A nanobody against a DUF1127 domain-containing protein

One valine, at the end of a target helix, lay against four side chains of the starting nanobody. The target was a DUF1127 domain-containing protein from Roseobacteraceae, and the site combined hydrophobic patches with several acidic residues. All structures and binding outcomes here were computed, not measured.

Target: MAHIAHTAPTGFAPVALVRGLIADAQDYMARRKEYNRVMQELMSLNDRELNDVGLSRSDFHAIAVETAAQL

Starting nanobody: QVQLQESGGGVVGPGGSLRLACAFSGRTSSIKVVAWFRQTPGEERDFVAAILIRFNGTSYGDFVEGRFTITRDNAKNTVNLQMNFLKPEDTADYYCAASGRESEDESTLYWGQGTQVTVSS

Predicted structure:
Amino acid sequence: MAHIAHTAPTGFAPVALVRGLIADAQDYMARRKEYNRVMQELMSLNDRELNDVGLSRSDFHAIAVETAAQL
Amino acid sequence: QVQLQESGGGVVGPGGSLRLACAFSGRTSSIKVVAWFRQTPGEERDFVAAILIRFNGTSYGDFVEGRFTITRDNAKNTVNLQMNFLKPEDTADYYCAASGRESEDESTLYWGQGTQVTVSS
Repeated sequence: MAHIAHTAPTGFAPVALVRGLIADAQDYMARRKEYNRVMQELMSLNDRELNDVGLSRSDFHAIAVETAAQL
Repeated sequence: QVQLQESGGGVVGPGGSLRLACAFSGRTSSIKVVAWFRQTPGEERDFVAAILIRFNGTSYGDFVEGRFTITRDNAKNTVNLQMNFLKPEDTADYYCAASGRESEDESTLYWGQGTQVTVSS
């Protein structure tokens, strides 16, 4: 079953497959950038600022992942 | 410099819903994080939820257990707290707080006056 016909493209199918992979890579890169931007902002907060608004450094990864996933 | 005003508090029965709003005015471009806290008389403030204004990132206190949702509307300079499935233990004064960066090394914490939420049978 791993060799079904839809894995053997004809004509312009290779171009469509490559464009799909490029779009997927661009989406991944955009989410990675958003993660980094969120993390950088969180890391810029000192301990007093974090305590003032109820945040902990242990929360940073989860906040950044969730925010990036919403792109 | 920044003024905060809470609204939307009131009285509901158990299992009910309320939507709190925190409106901020003044030099609001400096605000980075908005948080909700709650306090009952004689007790320390409990963290409820926080949101990053620039990035929509959120964090919740453990007691929230998925019942509350914090959202922002940057065009209206508001942050909202949707509270569902309210319990009598959610009865408290709810305060919003905003942390803003005045300079690269200094920040100021601003508080609203609070809005009372009462959940009674």

Numbering runs sequentially along each chain. That valine, target V53, met binder V33 and A35 in CDR1 and framework residues F37 and F47. CDR2 lay over target R37, V38, E41, L42, L55 and I63, while CDR3 reached S44, E49 and D52. Every substitution was made in the binder, on the best design at the time, called the parent sequence.

Variant 1 combined F55T, N56G and G100A. F55 had rested on target R37, V38 and E41, N56 had grazed target T67 and Q70, and G100 had no steady contact. The swaps left a weaker predicted binder. T55 kept the same neighbours and hydrogen-bonded to target E41, while binder R54 traded its salt bridge with E41 for a backbone hydrogen bond and packing. The new bonds may not have repaid the lost ring and charge pair.

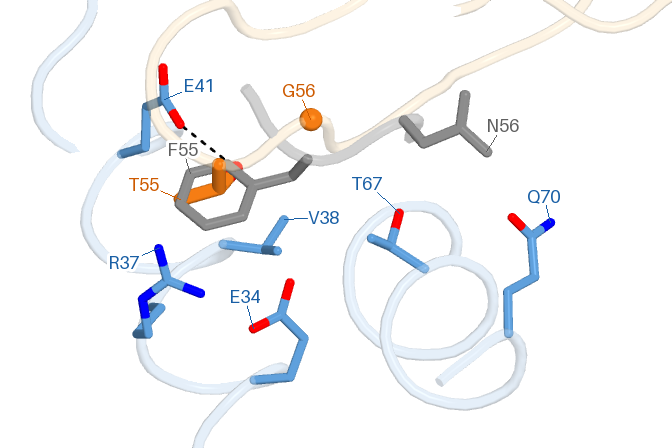
F55T and N56G near target R37, V38, E41 and T67, with old side chains gray, new ones orange and target residues blue. These views use one predicted model apiece and draw its polar contacts as dashes; the text counts only contacts that most of the models share.

Variant 2 carried V33F, F55N and S107Y. V33 had touched target V53, F55 had covered the patch around target V38, and S107 had hydrogen-bonded to target E49. It looked like a far worse binder than the parent sequence, and the model could not place it reliably. Crowding by the new rings or a polar amide over V38 could have been responsible.

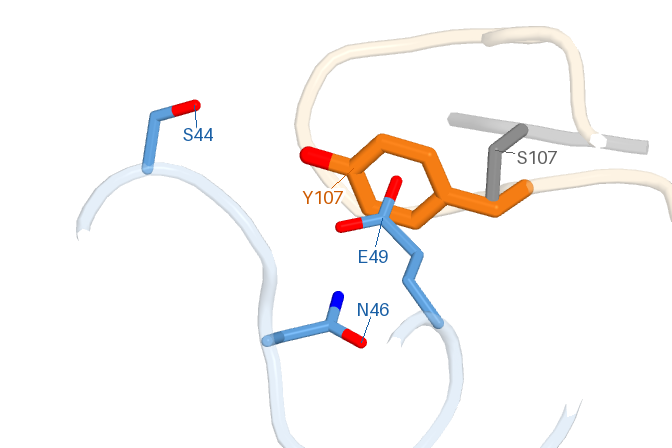
S107Y beside target S44, N46 and E49.

Variant 3 made A35G, L52W and F55L, at residues that had contacted target V53, L42 and the V38 patch, respectively. Predicted affinity was severely compromised. No dependable complex emerged, though glycine plausibly left a gap while tryptophan overfilled the space beside L42.

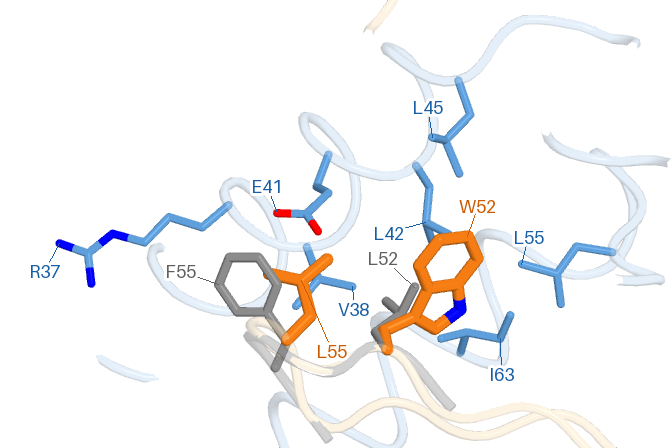
L52W and F55L near target V38, E41 and L42.

Variant 4 introduced L52F, S59E and S107N where the binder had met target L42, I63 and E49. The modelled complex was much weaker, with an uncertain orientation. Glutamate near target D59 was one suspect, but the three changes could not be separated.

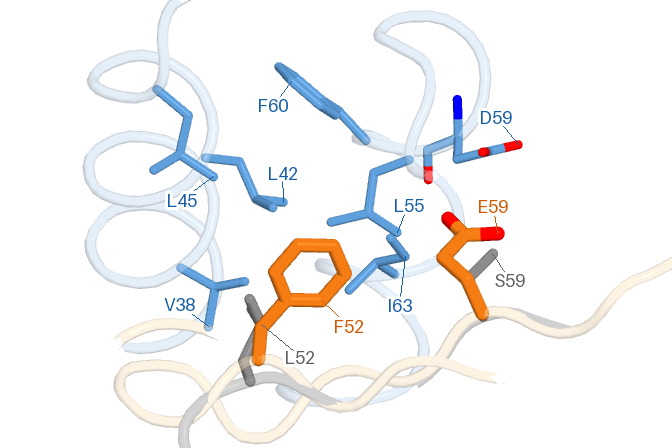
L52F and S59E near target L42, D59 and I63.

Variant 5 combined V33S, F55K and S59W, replacing contacts with target V53, the V38 patch and I63. In the prediction, the changes seemed to hurt badly, and no clear binding mode remained. Serine offered less hydrophobic surface, lysine brought positive charge toward target R37, and tryptophan needed more room, so any could have contributed.

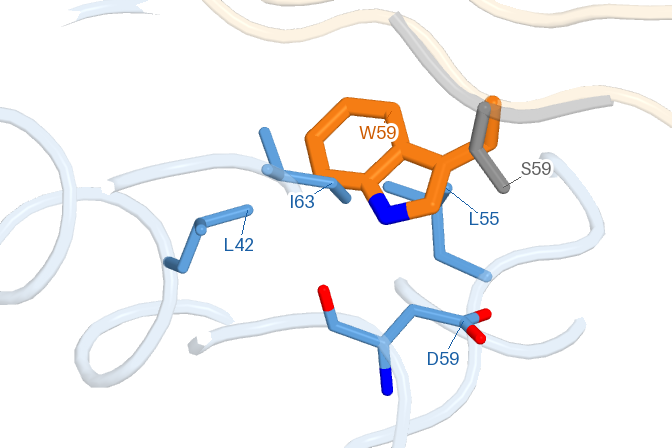
S59W near target L55, D59 and I63.

Variant 6 was F55T alone, removing the ring from target R37, V38 and E41. For predicted binding, this was very harmful. The nanobody had no settled position, which suggested that a small polar residue served this patch poorly. Variant 1 had tolerated the same threonine better, so N56G or G100A may have cushioned it.

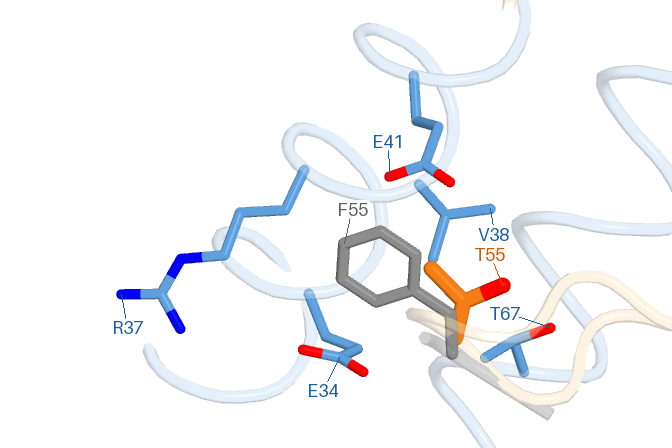
F55T beside target R37, V38 and E41.

Variant 7 carried L52V, R101G and L109F. L52 had touched target L42 and L109 target D52, while R101 had formed a salt bridge with target E49 and a hydrogen bond to the S44 backbone. Swapping these left a much weaker predicted binder, without a trustworthy placement. Glycine could supply neither of the arginine's side-chain interactions, a likely but unisolated cost.

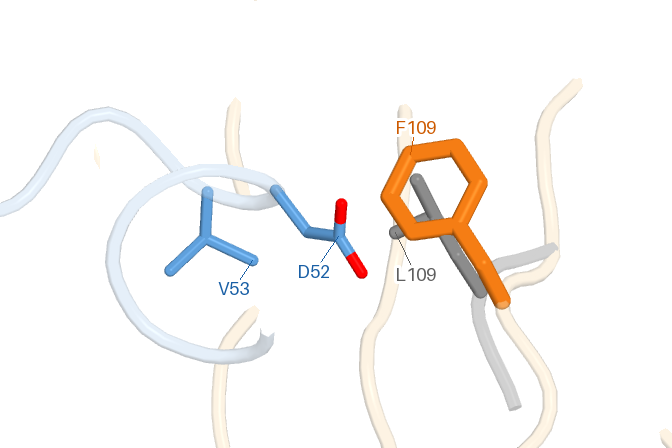
L109F beside target D52 and V53.

Variant 8 made V33W, R54H and F55H. V33 had lain against target V53, R54 had paired with target E41, and F55 had covered the V38 patch. It looked far worse than the parent sequence, and its modelled position was unreliable. Histidine, shorter and mostly neutral, would be a poor stand-in for arginine, and tryptophan may have crowded V53.

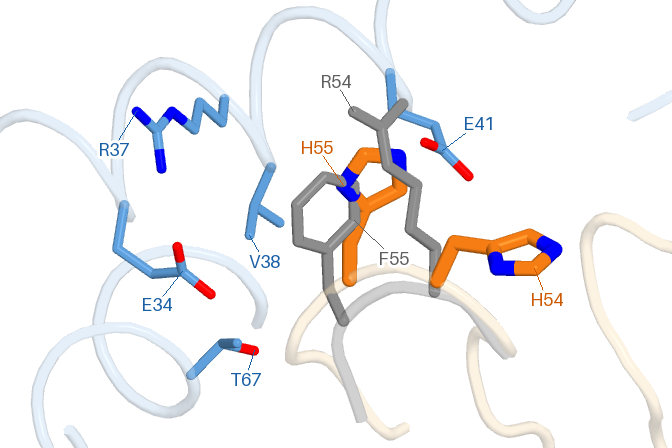
R54H and F55H near target R37, V38 and E41.

Variant 9 combined G57P, T58S and S59H. G57 had brushed target I63 and T67, T58 had brushed I63, and S59 had rested against it. Computed affinity was heavily compromised, and no convincing complex formed. Proline may have distorted CDR2, or histidine may have been too large beside I63.

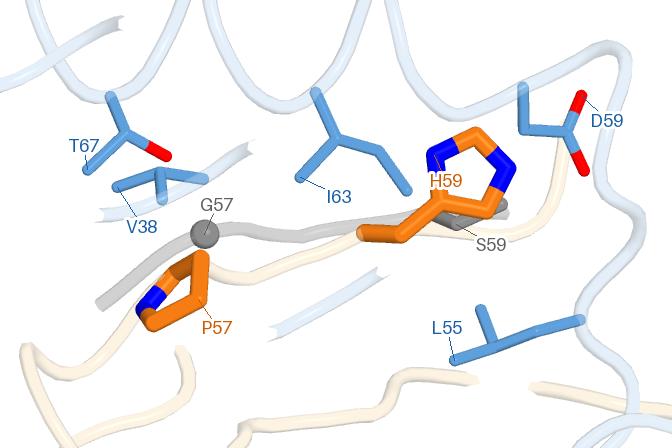
G57P and S59H near target D59, I63 and T67.

Variant 10 was S99L, at a CDR3 serine that had only skimmed target V53. With leucine introduced, the predicted complex was tighter. L99 packed against both target V53 and E49, probably filling spare room and extending the hydrophobic cluster around the valine. This variant became the parent sequence.

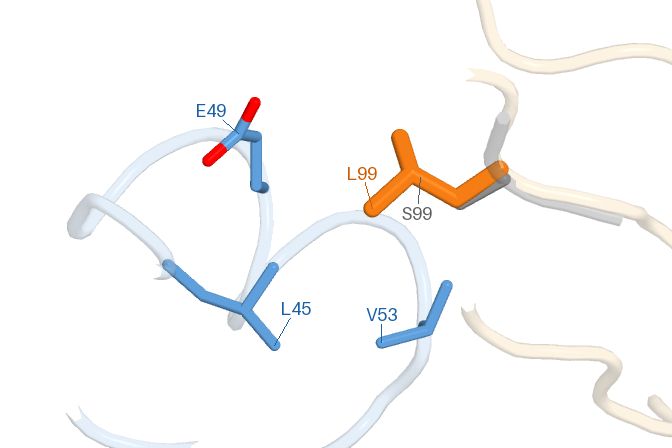
S99L near target L45, E49 and V53.

Variant 11 was L109E, at the leucine lying against target D52. The change seemed to hurt predicted binding greatly. E109 still touched D52 but put two negative charges close together, and binder L99 lost its contact with target V53. Repulsion probably disturbed the neighbouring packing.

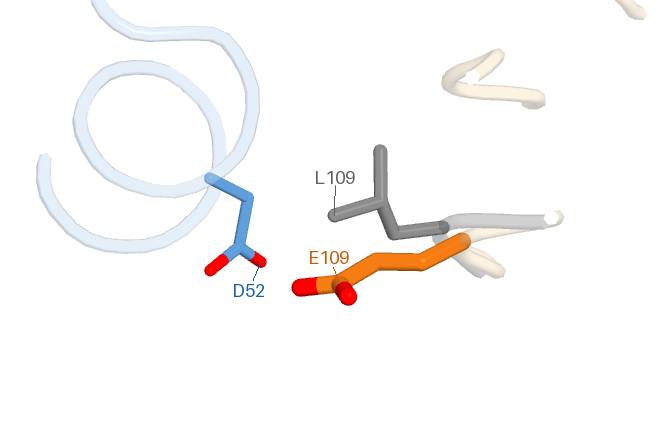
L109E beside target D52.

Variant 12 carried K32M, V33F and R101Y. In the parent sequence, K32 and R101 had formed salt bridges with target E41 and E49, and V33 had touched target V53. The set was very harmful to computed binding and gave no credible arrangement. Removing two positive charges from an acidic site was a plausible cause, as was the ring at 33.

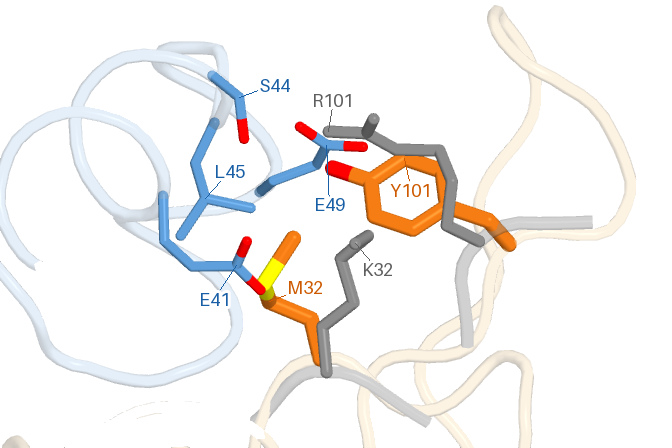
K32M and R101Y near target E41, S44 and E49.

Variant 13 made A50L, N56R and S59E. A50 had contacted target L55, N56 had grazed target T67 and Q70, and S59 had met target I63. The swaps left a far weaker predicted binder. L50 still touched L55, R56 found no steady partner, and E59 kept I63 but came close to the like charge of target D59. Binder F47 also lost target V53. Repulsion would fit variant 4 too, although the larger L50 might have shifted the framework.

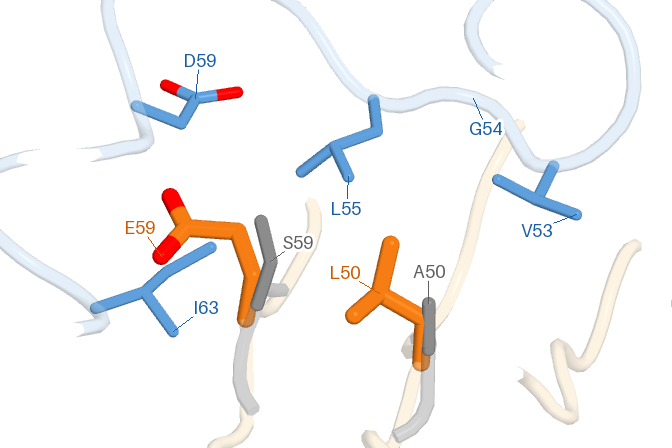
A50L and S59E near target L55, D59 and I63.

Variant 14 combined T58D, R101L and S107R. T58 had brushed target I63, R101 had bound target S44 and E49, and S107 had hydrogen-bonded to target R48 and E49. It looked like a much worse binder than the parent sequence, with no well-defined modelled complex. The arginine at 107 apparently did not make up for the one lost at 101, perhaps because target R48 repelled it.

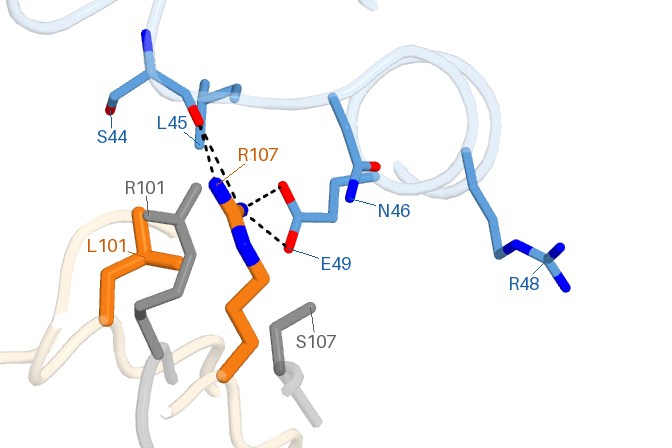
R101L and S107R near target S44, R48 and E49.

Variant 15 was V34I, at a CDR1 residue with no steady target contact. Predicted affinity was essentially unaltered. I34 made no steady contact either, consistent with a conservative change outside the interface, and it was not kept.

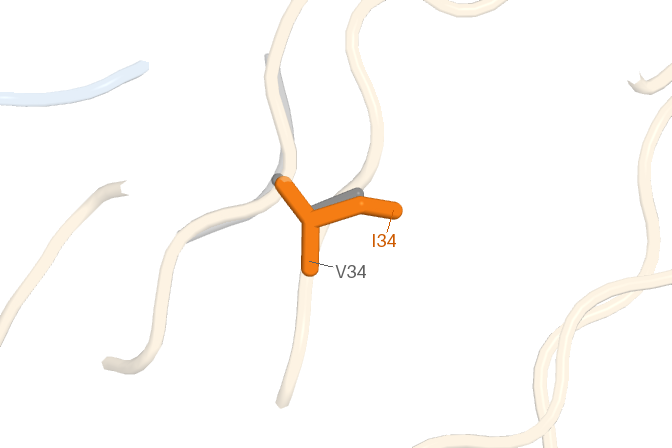
V34I, with no target residue close enough to be drawn.

Variant 16 introduced I31V, F55V and N56G. I31 had no steady contact, F55 had covered target R37, V38 and E41, and N56 had grazed target T67 and Q70. The modelled complex was tighter, and all three were kept. V55 retained the ring's partners, G56 skimmed T67, V31 stayed off the target, and binder S107 lost its hydrogen bond to target R48. These contacts did not explain the gain. Position 55 had been changed with a retained binding mode only alongside N56G, so glycine may have helped the loop accommodate a branched residue, but it was never tested alone.

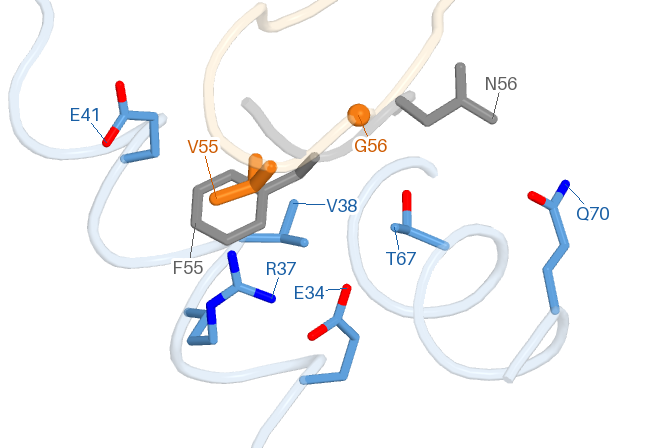
F55V and N56G near target R37, V38, E41 and T67.

Variant 16 was the best design overall. Carrying I31V, F55V, N56G and S99L, it was predicted to bind far better than the starting nanobody, with a confidently modelled interface.

Final nanobody: QVQLQESGGGVVGPGGSLRLACAFSGRTSSVKVVAWFRQTPGEERDFVAAILIRVGGTSYGDFVEGRFTITRDNAKNTVNLQMNFLKPEDTADYYCAALGRESEDESTLYWGQGTQVTVSS

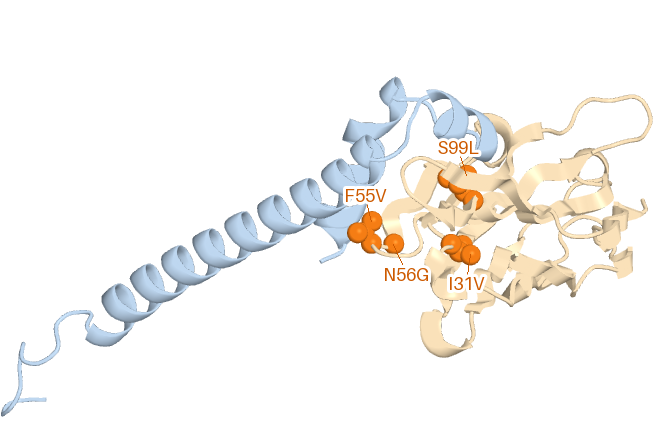
The final complex, with the target pale blue, the binder pale orange and side chains that differ from the start as orange spheres.

The predictions favored a hydrophobic cluster around target V53, built from binder V33, A35, F37, F47 and L99, with leucine at 99 the only gain traced to a single substitution. They also favored binder L52 against target L42, a small S59 against target I63, and a nonpolar residue at 55 over target V38, best as valine together with V31 and G56. The acidic target residues E41 and E49 were best met by binder K32 and R54, and by R101 and S107, respectively, while target D52 suited the uncharged L109. The clearest things to avoid were glutamate at binder 109 and threonine alone at 55. Glutamate at 59, aromatic residues at 33 or 52, and loss of the basic residues were also disfavored, though only ever in combination with other changes.